# Side-chain swaps in a nanobody modelled against a DUF6434 protein

The nanobody covers a largely nonpolar surface of a DUF6434 domain-containing protein from Actinomycetes. Helical segments present alanine, valine and leucine side chains, bordered by an arginine, a glutamate and loops rich in glycine and proline.

Target sequence: MDTGTRETRPPIATVRTGVELRRWYWLRTELAELAGVLGLPRGGSKEQLLERVAAVLDGAPPPAQAPRRAVGAQLEEPVGPGTVIPPGQRCGQVLRRFFTAQIGPHFRFDEHMREFVAHGTGRTFGEAVQHWYRTRDAPAGPIGQQFEYNRFTRAWFTEHPGGSQAECRAAWQRHRARPVDQRPPVRGGGGAQGAR

Starting binder sequence: QVKLQESGGGLVQPGGSLRLSCASSVPVSSLIFMGWYRQAPGKQRELVAGITFNGYANYADSVKGRFTISRDDAKNTVFLQMNSLTTEDTAVYYCNAPDVEGGRFASYWGQGTQVTVSS

All structures and binding changes are computed predictions, not measurements. Numbering runs sequentially along each chain rather than following an antibody scheme. Every swap is made in the binder, and each variant is built on and compared with the running best, initially the starting design.

## 1. Phe33→Lys and Gly102→Glu

Phe33 in CDR1 rests against target Val37, Leu38 and Gly39, while Gly102 in CDR3 makes no lasting contact. All told, the variant is predicted to bind more strongly, and it becomes the running best.

Lys33 stays against target Leu38 and hydrogen bonds to the Val37 backbone. That bond may help, but its effect cannot be separated from that of Glu102, which also lacks a stable contact.

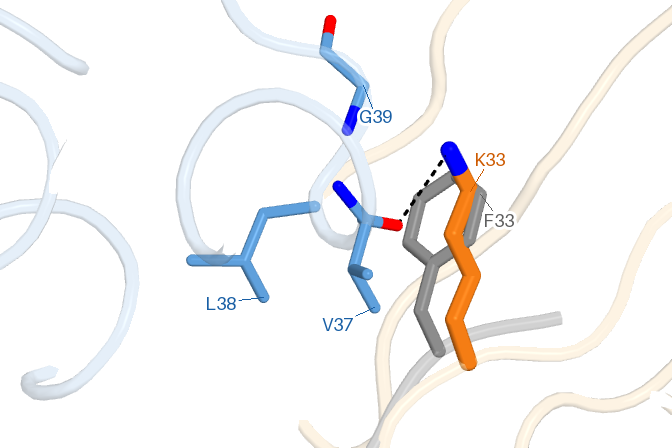
Phe33→Lys is shown with the old side chain in gray, the new one in orange, and target Val37, Leu38 and Gly39 in blue. Throughout, dashed lines are the polar contacts of just the one model drawn; some don't hold up in repeat predictions, and the text doesn't count them.

## 2. Phe105→Asp

Phe105 in CDR3 lies across target Ala13, Glu33, Leu34 and Val37. The expectation is that this swap weakens binding, so it is dropped.

Asp105 holds none of these contacts. A short, charged side chain probably cannot cover the nonpolar patch, and target Glu33 may repel it.

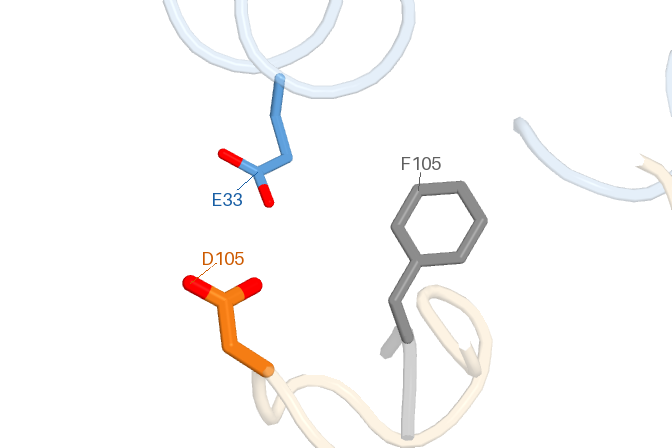
Phe105→Asp is shown near target Glu33, with the old binder superimposed on the new pose.

## 3. Lys33→Tyr and Phe53→Val

Lys33 engages target Val37 and Leu38, and Phe53 in CDR2 touches target Arg16 and Leu57. With both swaps included, the binder is predicted to fall far short of the running best.

Tyr33 retains target Leu38 but loses the backbone bond, and Val53 has no persistent contact. Binder Asn54 also loses its bond to target Val56. Valine may be too short to replace the ring, although either swap could be responsible.

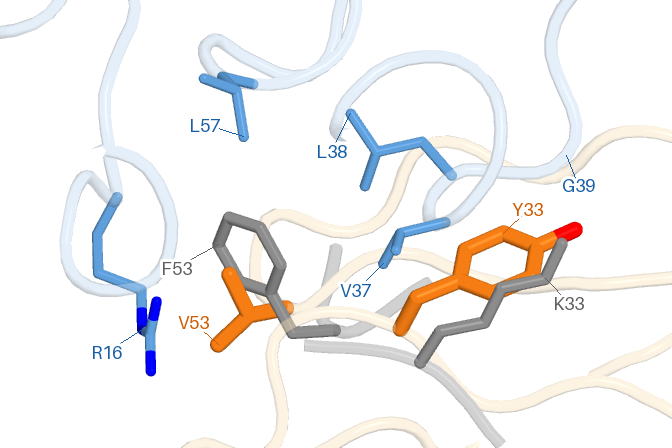
Lys33→Tyr and Phe53→Val are shown with target Arg16, Val37, Leu38 and Leu57.

## 4. Ile32→Tyr and Asn54→Tyr

Ile32 in CDR1 touches target Arg16 and Leu38, while Asn54 in CDR2 hydrogen bonds to the backbone of target Val56 and Leu57. Engineered into the running best, the pair greatly loosens modelled binding and is discarded.

The variant cannot be placed reliably on the target. Two bulky rings may crowd the interface, and tyrosine is unlikely to reproduce the amide's bonds.

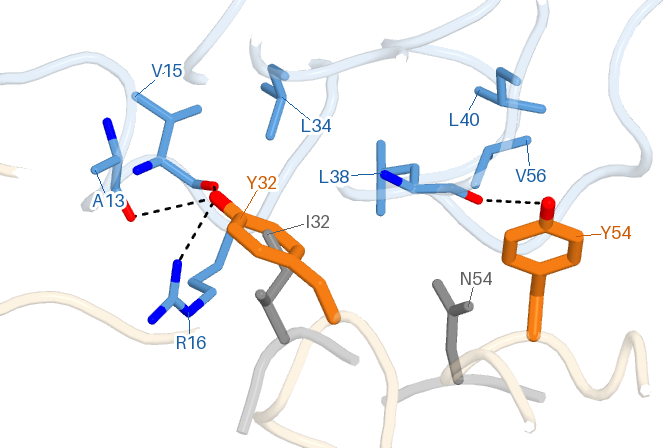
Ile32→Tyr and Asn54→Tyr are shown with target residues including Arg16, Leu38 and Val56.

## 5. Lys33→Leu, Asn58→Phe and Val100→Glu

Lys33 bonds to the backbone of target Val37, Asn58 in CDR2 meets target Gly39, and Val100 in CDR3 meets target Ala13. When introduced together, the swaps severely impair predicted binding, and none is kept.

No dependable binding arrangement emerges. Losing polar groups near the target backbone and adding a charge beside alanine are both plausible costs.

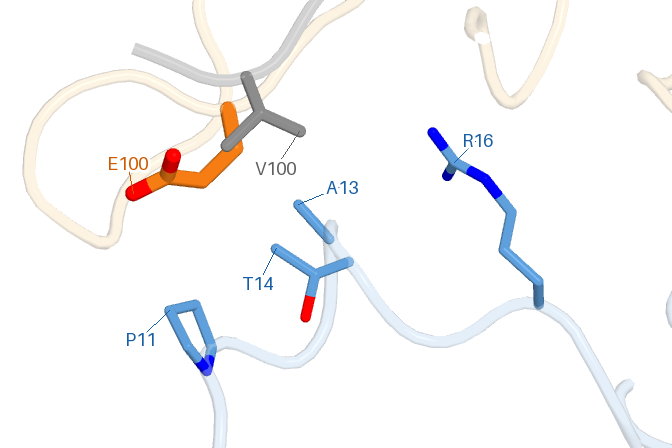
Val100→Glu is shown with target Pro11, Ala13, Thr14 and Arg16.

## 6. Phe105→Leu

The Phe105 ring spans target Ala13, Glu33, Leu34 and Val37. Overall, the leucine variant is predicted to bind more weakly, so phenylalanine stays.

Leu105 reaches target Ala13 and Glu33 but not Leu34 or Val37. Gains elsewhere, including a bond from the binder's Ser30 backbone to target Arg16, do not compensate. The ring's breadth appears to matter as well as its nonpolar character.

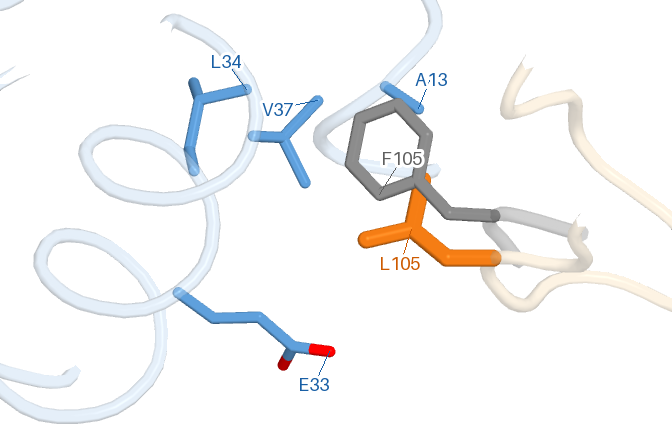
Phe105→Leu is shown with target Ala13, Glu33, Leu34 and Val37.

## 7. Pro98→Thr

Pro98 in CDR3 sits against target Val37. This swap is expected to strengthen binding, and it joins the running best.

Thr98 touches the same residue, so the contacts do not explain the gain. Release of proline's backbone constraint is one possibility.

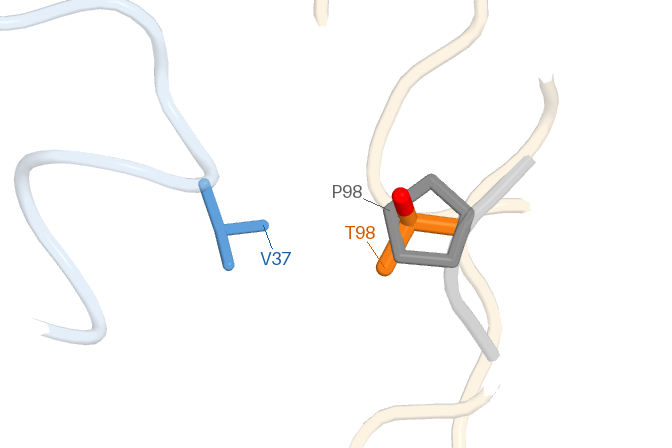
Pro98→Thr is shown beside target Val37.

## 8. Asn54→Trp, Asn58→Gln and Val100→Ser

Asn54 bonds to the backbone of target Val56 and Leu57, while Asn58 and Val100 touch target Gly39 and Ala13, respectively. With these swaps, the binder is predicted to underperform the running best by a wide margin.

Gln58 and Ser100 keep their partners. Trp54 lies against target Leu38, Val56 and Leu57 without the hydrogen bonds, and binder Thr52 and Tyr56 lose contacts. Disruption of CDR2 may outweigh a new salt bridge between binder Asp99 and target Arg16.

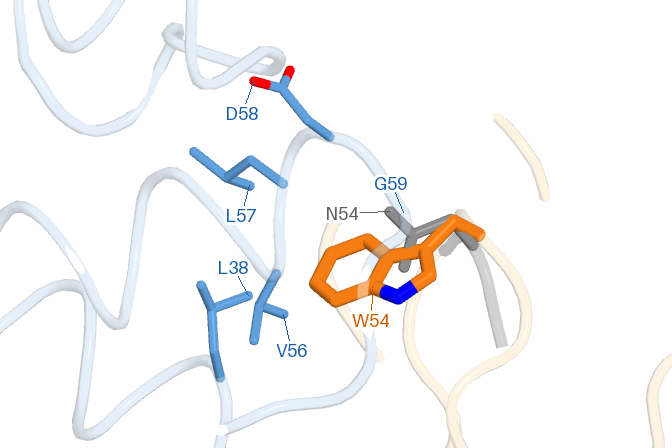
Asn54→Trp is shown with target Leu38 and Val56 through Gly59.

## 9. Lys33→His and Thr52→Ala

In the current running best, Lys33 and the CDR2 residue Thr52 both touch target Leu38. Built into that design, the swaps leave predicted binding about the same and are not adopted.

His33 touches target Val37 and Leu38 and bonds to the Val37 backbone, while binder Asn58 gains a bond to target Gly39. Ala52 only grazes target Leu38, so gains and losses may cancel.

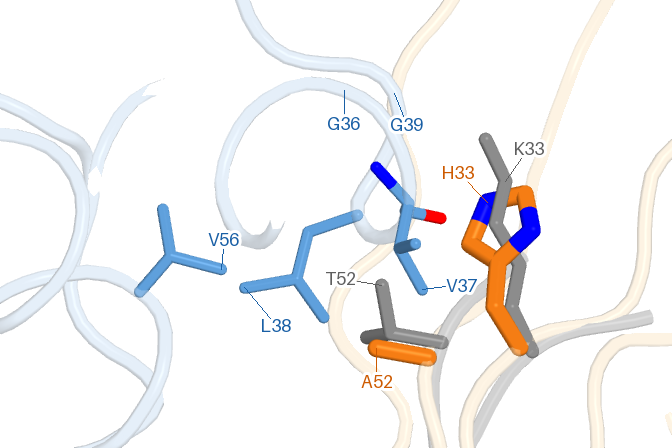
Lys33→His and Thr52→Ala are shown with target Val37, Leu38, Gly39 and Val56.

## 10. Ile32→Val, Phe53→Tyr and Phe105→Val

Ile32 contacts target Arg16, Val37 and Leu38, Phe53 contacts target Arg16 and Leu57, and Phe105 covers the patch around target Leu34. Introduced together, these swaps sharply reduce predicted binding and are set aside.

The binder's placement is uncertain. Two smaller side chains probably cover less surface, consistent with the Leu105 result, but the effect of Tyr53 is unresolved.

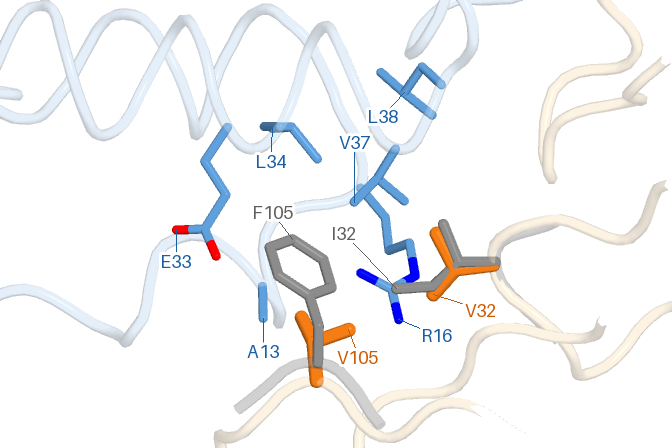
Phe105→Val and Ile32→Val are overlaid on the earlier design's pose, with target Ala13, Arg16, Leu34, Val37 and Leu38.

## 11. Asn54→Tyr, Tyr56→Leu and Arg104→Lys

Asn54 bonds to the target backbone, and its CDR2 neighbor Tyr56 touches target Leu40, Val56 and Pro62. Arg104 in CDR3 merely brushes target Ala13. All told, the variant is predicted to bind far more weakly and is not retained.

Its contacts cannot be assigned with confidence. It shares Tyr54 with variant 4, which casts suspicion on that swap without isolating it.

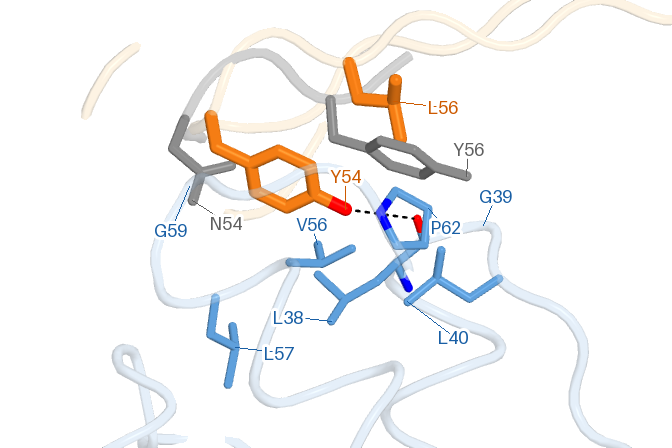
Asn54→Tyr and Tyr56→Leu are shown with target residues including Leu40, Val56, Leu57 and Pro62.

## 12. Tyr56→Gly, Arg104→Thr and Phe105→Ile

Tyr56 lies against target Leu40, Val56 and Pro62, while Arg104 skims target Ala13, part of the patch under Phe105. The swaps are expected to weaken binding greatly, leaving the running best unchanged.

The model yields no trustworthy complex. Removing aromatic rings from two separate parts of the interface is a likely cause.

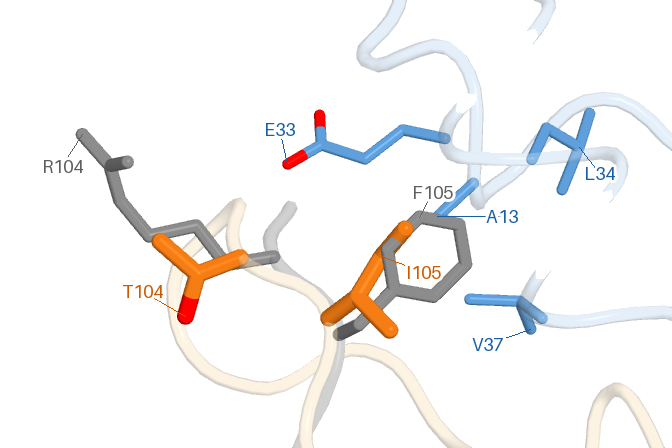
Phe105→Ile and Arg104→Thr are shown with target Ala13, Glu33, Leu34 and Val37.

## 13. Lys33→Phe, Thr52→Val and Glu101→Pro

Lys33 and Thr52 touch target Leu38, whereas Glu101 in CDR3 has no consistent partner. With all three swaps, the binder is predicted to outbind the running best, which it replaces.

The restored Phe33 covers target Val37, Leu38 and Gly39, and Val52 meets Leu38. Binder Tyr56 trades target Leu40 for Ala60 and Pro61, and framework Leu47 reaches target Gly39. More nonpolar surroundings may suit target Leu38, while Pro101, without a steady contact, could stiffen CDR3. No single swap can be credited.

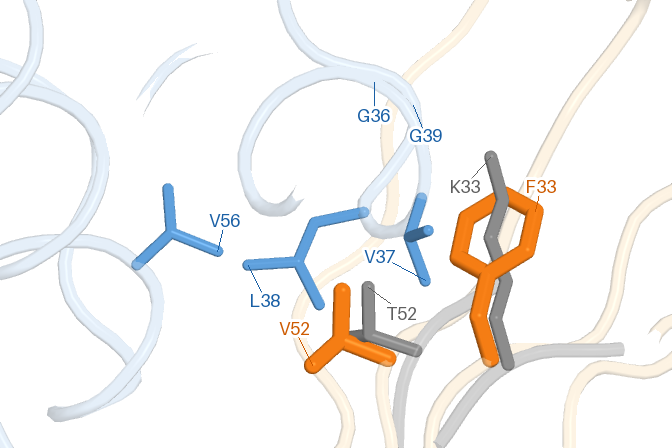
Lys33→Phe and Thr52→Val are shown with target Val37, Leu38, Gly39 and Val56.

## 14. Val52→Thr, Thr98→Asn and Glu102→Gly

Val52 touches target Leu38, Thr98 touches target Val37, and Glu102 makes no lasting contact. Engineered into the running best, the swaps loosen computed binding and are dropped.

Thr52 makes only glancing contact with target Leu38 and Val56. Asn98 adds a bond to the backbone of target Val37, but binder Asn58 loses one to target Leu38. Poorer packing around that leucine may contribute.

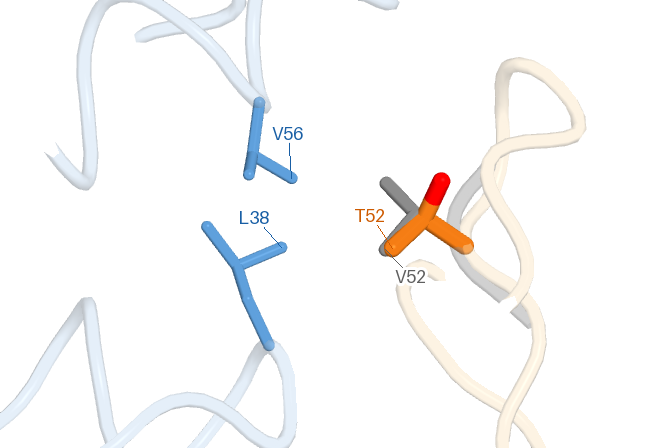
Val52→Thr is shown with target Leu38 and Val56.

## 15. Asn54→Asp and Phe105→Gly

Asn54 bonds to target Val56 and Leu57, and Phe105 covers target Ala13, Glu33, Leu34 and Val37. When introduced into this binder, the pair severely impairs predicted binding and is rejected.

The bound arrangement is unresolved. Charged aspartate cannot donate the amide's hydrogen bonds and glycine has no side chain, so both attachment points probably suffer.

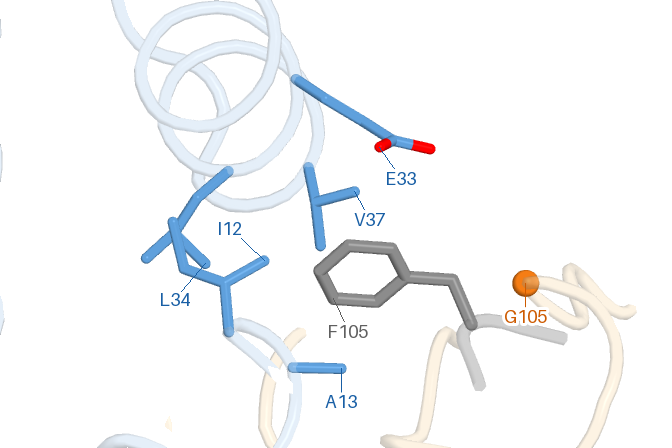
Phe105→Gly is overlaid on the earlier design's pose, with target Ile12, Ala13, Glu33, Leu34 and Val37.

## The resulting design and the target's preferences

Variant 13 is the overall best, with far stronger predicted binding than the start. It carries Thr52→Val, Pro98→Thr, Glu101→Pro and Gly102→Glu.

Final binder sequence: QVKLQESGGGLVQPGGSLRLSCASSVPVSSLIFMGWYRQAPGKQRELVAGIVFNGYANYADSVKGRFTISRDDAKNTVFLQMNSLTTEDTAVYYCNATDVPEGRFASYWGQGTQVTVSS

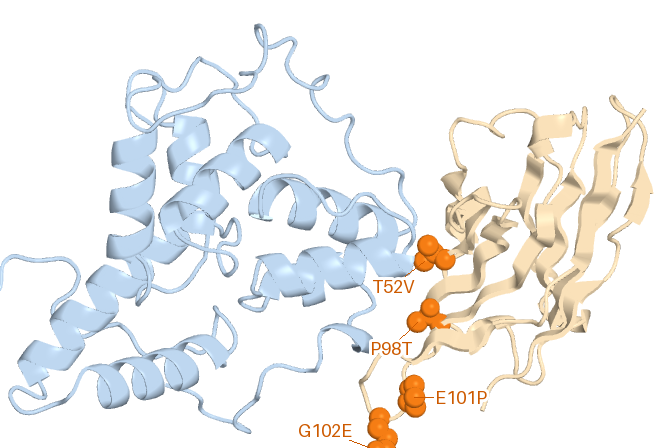
The final complex is shown with the target in pale blue, the binder in pale orange, and side chains that differ from the start as orange spheres.

The predictions favor broad nonpolar coverage supported by hydrogen bonds to the target backbone. Single swaps give the clearest evidence: phenylalanine at binder position 105 suits the patch around target Leu34 better than leucine or aspartate, and threonine at 98 is preferred to proline.

Combined swaps suggest keeping Ile32 and Phe53 against target Arg16, Val52 against target Leu38, Val100 against target Ala13, and Tyr56 along the target's proline-containing loop. They also favor the small amides of Asn54 and Asn58 for backbone bonds. Position 33 is more permissive, accommodating phenylalanine, lysine or histidine in the combinations tried.

The main changes to avoid are a smaller or charged residue at 105 and replacement of Asn54, which always accompanies a large predicted loss, although it is never tested alone.